# Fitting a nanobody to ribosome-binding factor A

Ribosome-binding factor A is a bacterial protein that helps the small ribosomal subunit mature. The target here came from Candidatus Coatesbacteria, and its sequence may cover just one domain. The site spanned beta strands and neighboring helices and loops, mixing hydrophobic side chains, acidic residues and exposed backbone.

Target sequence: MTEEDALRIRKIESLIQDEVSMILETKISDEKIGMVTITRVKMTKDLKFANVYFTALGSEEERESSLKALTRASSRIQRFLGDNIRLKYTPVLRFFRDKGAESGFRVINILNDLRRKGRL

Starting nanobody: QVQLVESGGGLVQAGGSLRLSCTASGRTDGINFIAWFRQAPGKERDRVSAIRWRSSRTWYHDSVKGRFTISRDNAKNTVYLQMNSLKPEDTAVYYCAAITFYRGRTPEINAYWGQGTQVTVSS

This is the structural model for those sequences.
């Protein structure tokens, strides 16, 4: 794979991430998806598949419920994606939990929650 | 770098209503959604409701569906939780949280919390 091909693929991944996020916000009303954040997209070299990574607000059970709901909706999301992008073939979407983003999730204390202002 | 200020808590009789406010300031461009949590004494924080920062998509815990409504005033960077038909079991400290997502080489998801507002529902 050339550097030019890799750059093109990364641009496509960014486009899909933005468009899938927009589709979930504006076109899909399935409450069982929950509050998800699309964190990254990884394309296959032939551009036939897009692995879409997400995290969701909630417990382990709720994150799995979001995964199942997104997977059930994947063909519908793919159809909306095809309407919005100019690829020769719209990739098949596969959804995955982003374990790295989940492990990096943390509570950020604001200064007003900490009695030790200026010492942080 | 998001600051959240909650207000609107208080004491109310069962069956009554309260409206909570959560105002966001600072770097709000990274906010993905605002969520309300509540914590009763001796219990863990539990999710109540959430709203997308840039759309109308909402979520409710089953225990509050039909009684609570979350909404947003874009001009004021403020999210509201209208709580109707309150029950003693709704008594808790209510917290808002901003769930942020920052894109980059190492994407980060963070939660910024307000200090909370007490809601007490008497019999």
């Amino acid at each position: 794979m050339t550097e030019e091909d890799a750059l093109r693929i990364r641009k496509i991944e960014s486009l899909i991430q933005d468009e899938v996020s927009m589709i979930l916000e504006t076109k899909i009303s399935d409450e069982k998806i929950g509050m998800v954040t699309i964190t990254r997209v990884k394309m296959t070299k032939d551009l036939k598949f897009a692995n879409v990574y997400f995290t969701a607000l909630g417990s382990e059970e709720e994150r799995e419920s979001s995964l199942k709901a997104l997977t059930r909706a994947s063909s519908r999301i793919q159809r909306f994606l095809g309407d919005n992008i100019r690829l020769k073939y719209t990739p098949v979407l596969r959804f995955f939990r982003d374990k790295g983003a989940e492990s990096g999730f943390r509570v950020i204390n604001i200064l007003n929650d900490l009695r030790r202002k200026g010492r942080l | 770098q998001v600051q959240l200020v909650e207000s609107g808590g208080g004491l109310v009789q069962a069956g009554g209503s309260l409206r909570l406010s959560c105002t966001a300031s600072g770097r709000t461009d990274g906010i993905n959604f605002i969520a309300w949590f509540r914590q009763a004494p001796g219990k863990e924080r539990d999710r109540v409701s959430a709203i997308r920062w840039r759309s109308s998509r909402t979520w409710y815990h089953d225990s509050v569906k039909g009684r609570f409504t979350i909404s947003r005033d874009n001009a004021k960077n403020t999210v509201y939780l209208q709580m109707n038909s309150l029950k003693p079991e709704d008594t808790a400290v209510y917290y808002c949280a901003a769930i942020t997502f920052y894109r980059g080489r190492t994407p980060e998801i963070n939660a910024y919390w307000g200090q909370g507002t007490q809601v007490t529902v008497s019999s």

All structures and outcomes here were predicted rather than measured, and real binding may differ. A script chose each candidate's substitutions and applied them to the baseline, the best design so far. Numbering runs sequentially along each chain, without an antibody scheme.

## The binder's CDR2 and CDR3 loops

A50G with R103L appeared highly detrimental to predicted binding. Binder Ala50 had rested against target Met35, while binder Arg103 had leaned on target Gln17 and formed a salt bridge with Asp18. Glycine has no side chain and leucine no charge, so either loss could have mattered. The model could not place this candidate reliably, and it was dropped.

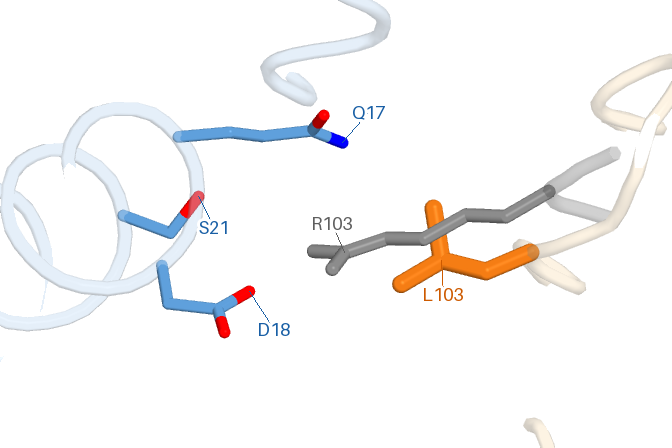
R103L beside target Gln17, Asp18 and Ser21, with the old side chain gray, the new one orange and target residues blue. In every panel, a dashed line is a polar contact in that particular model; the text counts only contacts that most of the models share.

When R52L, S55A and R57T were introduced, the predicted verdict was severe impairment. Binder Arg52 had hydrogen-bonded to the target backbone at Val36, and binder Arg57 at Leu24 and Asp30, while binder Ser55 only grazed target Glu25. No dependable complex emerged, perhaps because the shorter replacements could not supply those backbone bonds.

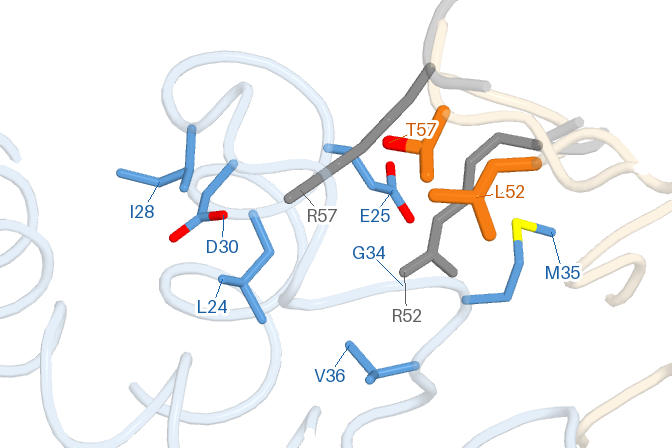
R57T and R52L near target Leu24, Asp30, Met35 and Val36.

For R103M with N110R, the model expected binding to hold. The nanobody shifted, and its Met103 lay against target Thr39, giving up Gln17 and Asp18. Binder Arg110 only brushed target Ile108, where asparagine had packed. New contacts, including binder Trp59 against target Leu57, may have offset the missing salt bridge. The baseline stayed unchanged.

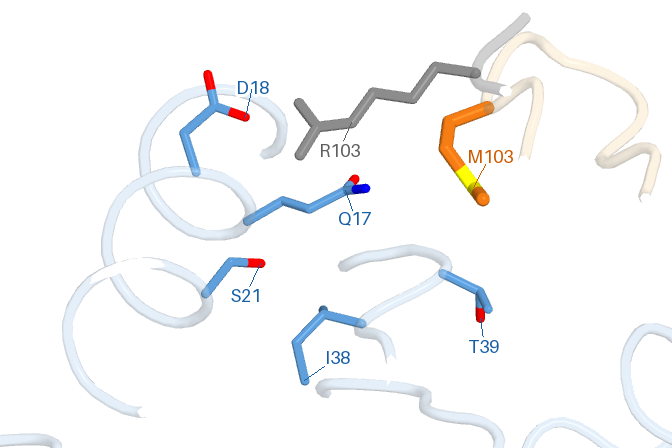
R103M with target Gln17, Asp18 and Thr39.

R57F, W59Y and P107L together appeared detrimental in the prediction. Phenylalanine's side chain cannot make binder Arg57's hydrogen bonds, and tyrosine offers target Met35 a smaller ring than binder Trp59 did. Binder Pro107 had scarcely reached target Thr39. The candidate's placement was too uncertain to reveal new contacts.

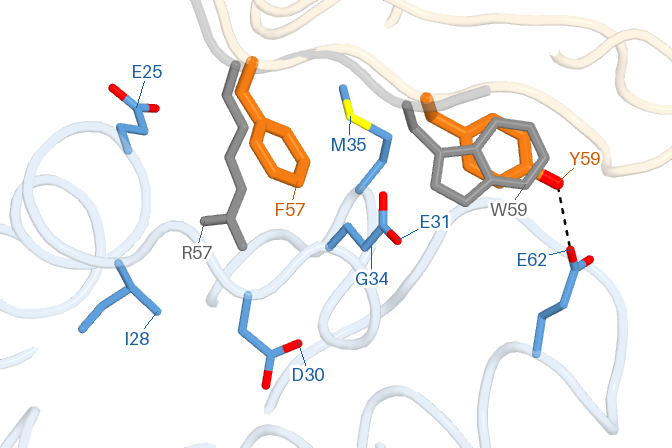
R57F and W59Y near target Asp30, Glu31 and Met35.

With R52L, R57G and A111Y, the computed verdict was much weaker binding. Both CDR2 arginines lost their hydrogen-bonding groups, and a bulky ring replaced binder Ala111, which had sat against target Phe105 and paired backbone to backbone with Ile108. Crowding was possible, but there was no trustworthy arrangement to inspect.

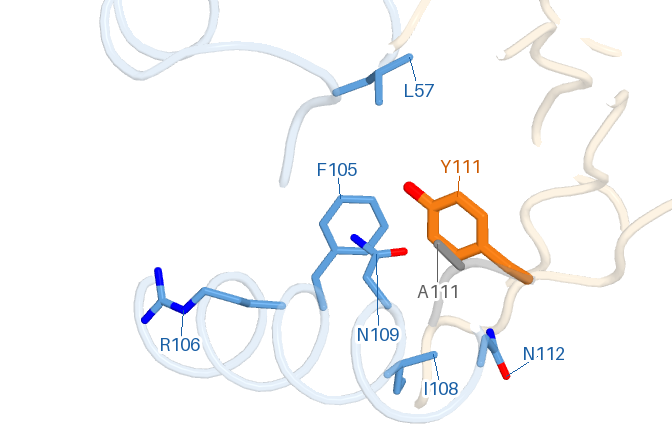
A111Y beside target Phe105, Ile108 and Asn112.

For N32T, S55N and R57F, the model expected binding to fall. These altered binder Asn32's hydrogen-bonding group beside target Thr37, a light contact with target Glu25, and binder Arg57's grip on the backbone. Again the nanobody found no convincing position. Losing Arg57 was a recurring suspect, though never tested alone.

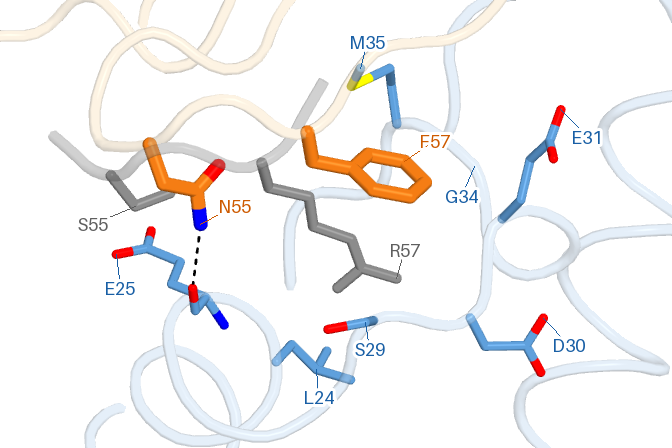
R57F and S55N near target Leu24, Glu25 and Asp30.

## Around the target's Met35

F33V, R52Y and R57K appeared beneficial to predicted binding, and this candidate became the baseline. Binder Tyr52 preserved arginine's packing against target Glu25 and Met35 and its bond to the Val36 backbone. Binder Lys57 still bonded to the target backbone at Leu24, exchanged Asp30 for Ile28, and lay against Glu25. Unlike earlier replacements there, lysine remained a long, positive hydrogen-bond donor, which plausibly suited backbone carbonyls.

Binder Ser55 also gained a hydrogen bond to target Glu25. Binder Val33, however, only skimmed the target, where phenylalanine had covered Met35 and Leu57. No single substitution could be credited.

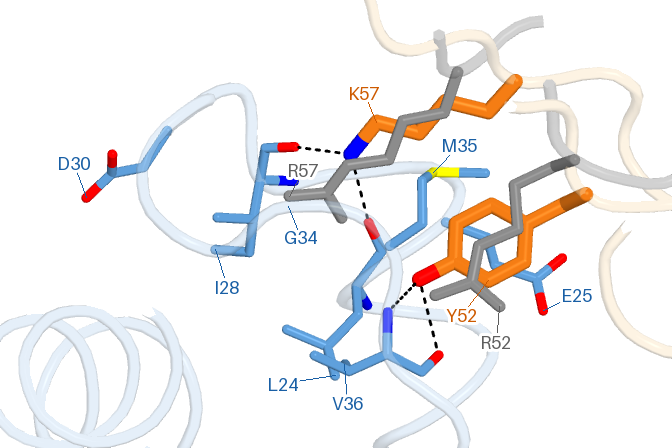
R57K and R52Y with target Leu24, Glu25, Ile28, Met35 and Val36.

When V33Y was introduced alone, the predicted verdict was improvement, and it was carried forward. Binder Tyr33 restored packing against target Met35 and added a hydrogen bond to the Leu57 backbone. A ring tipped with a hydroxyl can do both jobs, which apparently outweighed some packing lost at target Thr37 and Gly58.

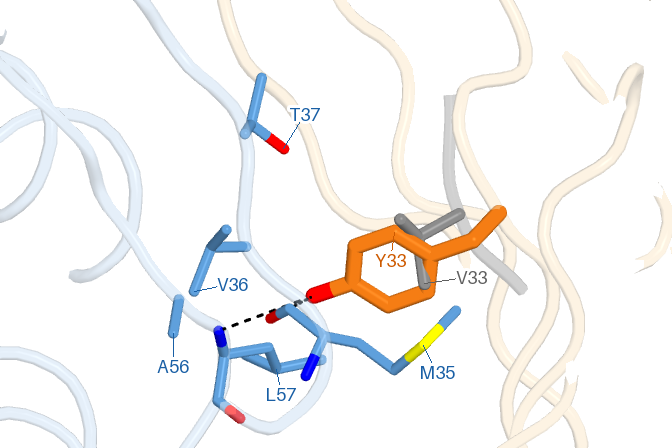
V33Y beside target Met35, Thr37 and Leu57.

For Y33S, the model expected binding to drop. Binder Ser33 hardly reached target Met35 and lost the bond to Leu57. A hydroxyl seemed of little use without the ring that carried it across the gap.

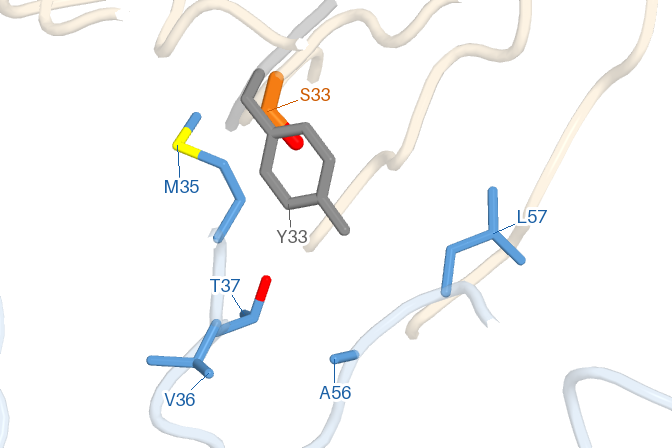
Y33S beside target Met35 and Leu57.

## CDR3 and the target's helices

N32K with R103H appeared harmful to modelled binding. Binder Lys32 lost asparagine's hydrogen bond to target Thr37. Binder His103 bonded to target Gln17 but gave up the Asp18 salt bridge, as might be expected of a shorter, mostly neutral side chain. Either loss could have contributed.

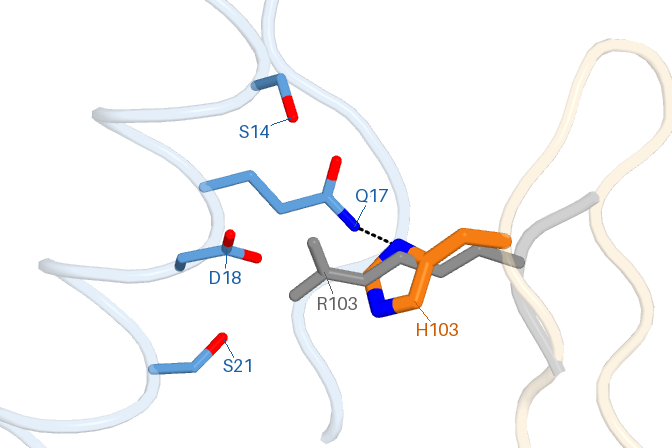
R103H with target Ser14, Gln17 and Asp18.

Once W59S, R103Y and A111H were introduced, the computed verdict was impairment. Binder Trp59 had spread across target Glu31, Gly34 and Met35 and bonded to the Glu31 backbone, whereas serine retained only Met35. Binder Tyr103 kept target Gln17 but not Asp18, and binder His111 kept target Phe105 but lost a bond to Asn112. The damage may have been shared.

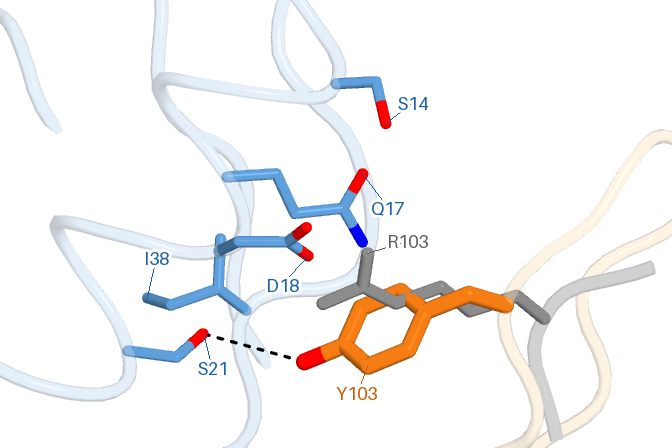
R103Y near target Gln17, Asp18 and Ile38.

For N32T, R103V and I109F, the model expected binding to fall sharply. Binder Thr32 lost the hydrogen bond to target Thr37, and binder Val103 made no lasting contact. Binder Phe109 kept much of isoleucine's packing, trading target Ala101 for Ala56. The missing polar contacts were a likely cost, though the larger ring may also have fitted poorly.

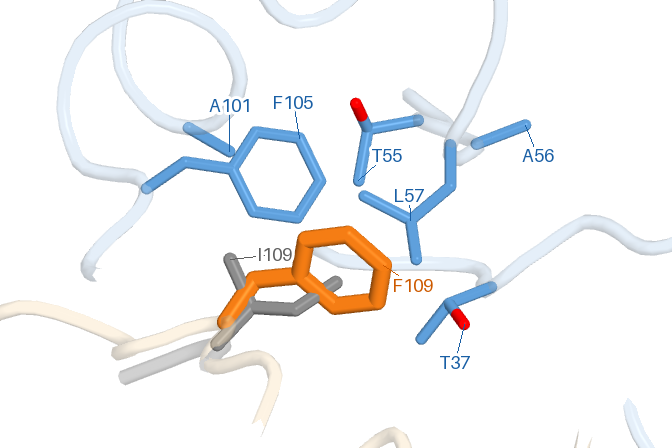
I109F among target Thr37, Thr55, Ala56, Ala101 and Phe105.

## The target's strands and their flanks

Y33H appeared strongly detrimental to predicted binding. Binder His33 still lay against target Met35 but lacked tyrosine's bond to the Leu57 backbone, suggesting that a ring alone was insufficient. The contacts did not explain why histidine fared worse than serine.

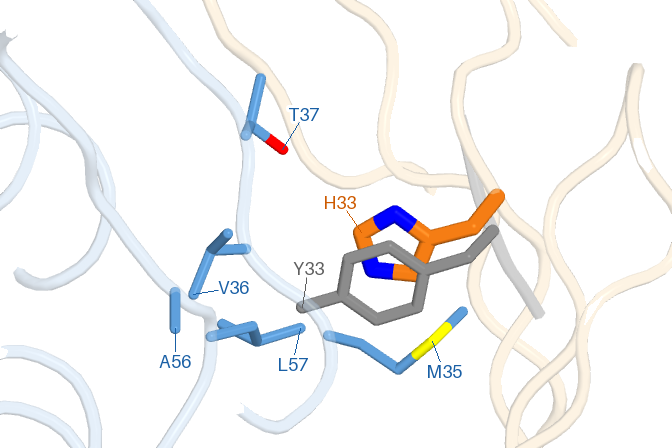
Y33H beside target Met35, Ala56 and Leu57.

With Y33M and F101Y, the predicted verdict was weaker binding. Binder Phe101 had packed against target Thr37 and Thr39; tyrosine kept the latter and hydrogen-bonded to its backbone and to target Gln17. Binder Met33 retained target Met35 but lost the Leu57 bond, which may have outweighed those gains.

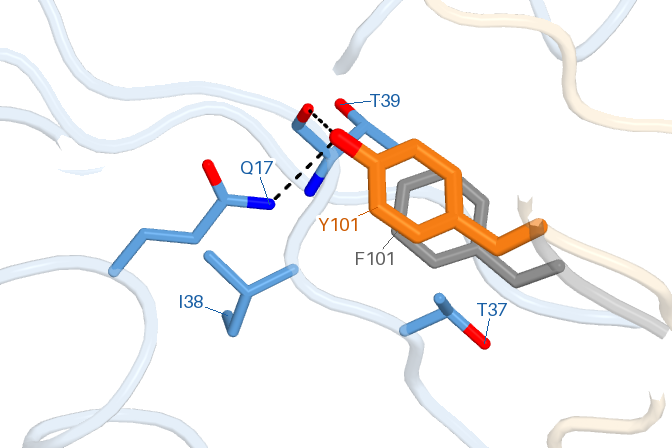
F101Y with target Gln17, Thr37 and Thr39.

For Y33D, Y52R and S55K, the model expected binding to decline. The nanobody shifted, and its Arg52 gained a salt bridge with target Glu25, but binder Lys55 lost serine's hydrogen bond to that residue. Binder Asp33 lost the bond to target Leu57 and only grazed Met35, probably a poor partner for a short, charged side chain.

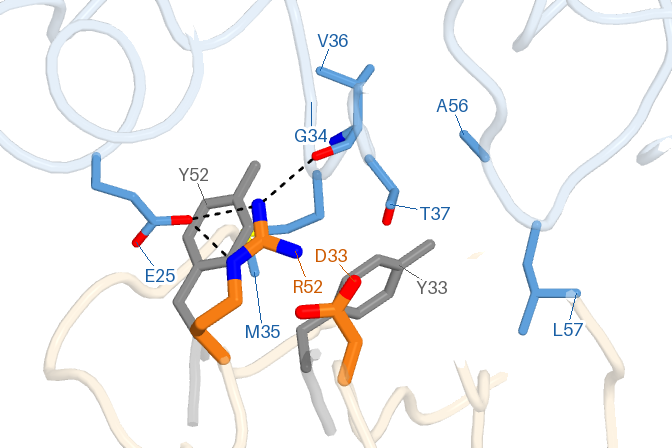
Y52R and Y33D near target Glu25, Met35, Val36 and Leu57.

Y33W, Y52R and R103K appeared very damaging in the prediction. Binder Lys103 kept the salt bridge to target Asp18 and added bonds to Ser14. Binder Trp33 bonded to the target backbone at Val36 instead of Leu57, while binder Arg52 paired with target Glu25 but let go of Met35 and Val36. Favorable charge pairs apparently could not make up for the rearrangement along the strand.

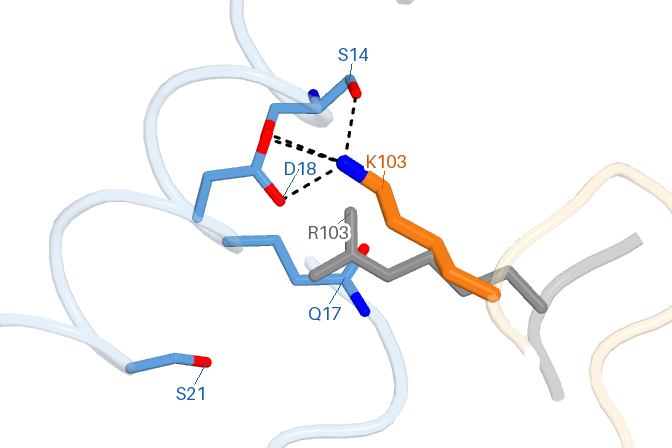
R103K with target Ser14, Gln17 and Asp18.

When S55T and I109V were introduced, the computed verdict was improvement, and both were kept. Binder Thr55 preserved serine's hydrogen bond and packing with target Glu25, and neighboring binder Arg54 gained contact with target Met22. Binder Val109 retained target Phe105 but relinquished Thr37, Thr55 and Ala101. These contacts did not clearly explain the gain, and neither substitution was tested alone.

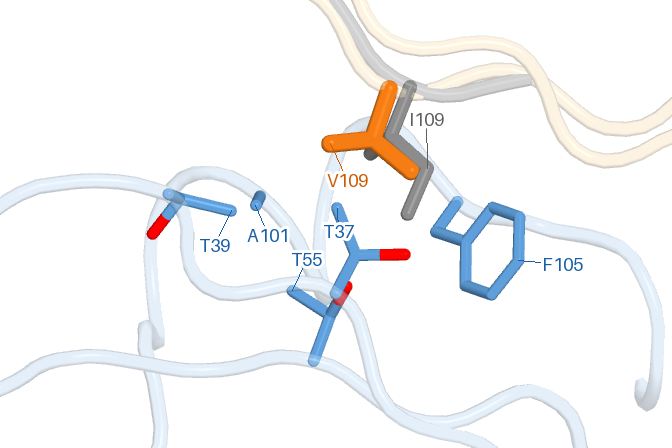
I109V among target Thr37, Thr55, Ala101 and Phe105.

## The whole interface

That candidate was the best overall, with predicted binding far better than the starting nanobody's. Its net substitutions were F33Y, R52Y, S55T, R57K and I109V.

Final nanobody: QVQLVESGGGLVQAGGSLRLSCTASGRTDGINYIAWFRQAPGKERDRVSAIYWRTSKTWYHDSVKGRFTISRDNAKNTVYLQMNSLKPEDTAVYYCAAITFYRGRTPEVNAYWGQGTQVTVSS

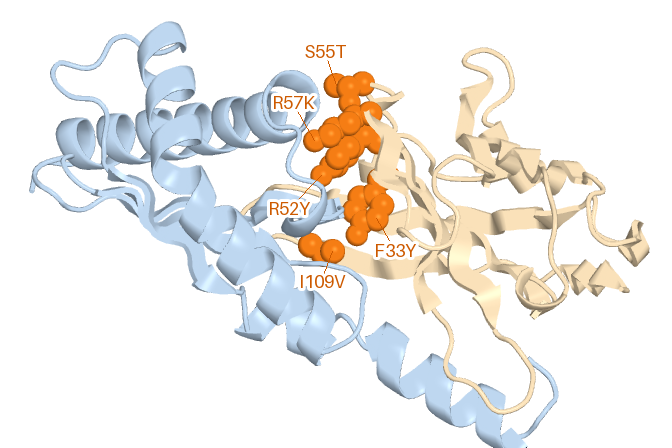
The final complex, with the target pale blue, the binder pale orange and side chains that differ from the start as orange spheres.

The predictions favored a binder that surrounded target Met35 with aromatic side chains able to hydrogen-bond to nearby backbone. Binder Tyr33 had the clearest support, beating valine, serine and histidine in direct comparisons. Binder Tyr52 and Trp59 fitted the same pattern, although their evidence came from combined substitutions.

Around that core, the favored binder had a long, positive donor at position 57, a small hydroxyl-bearing residue at 55 facing target Glu25, Asn32 facing target Thr37, and compact hydrophobic residues at 109 and 111 against target Phe105. Binder Arg103 suited target Asp18, though one candidate did without that salt bridge at no predicted cost.

The predictions argued against replacing binder Tyr33, and against combinations that shrank Trp59 or stripped the long donors from positions 52 and 57. Extra salt bridges and hydrogen bonds elsewhere did not rescue candidates that gave up Tyr33.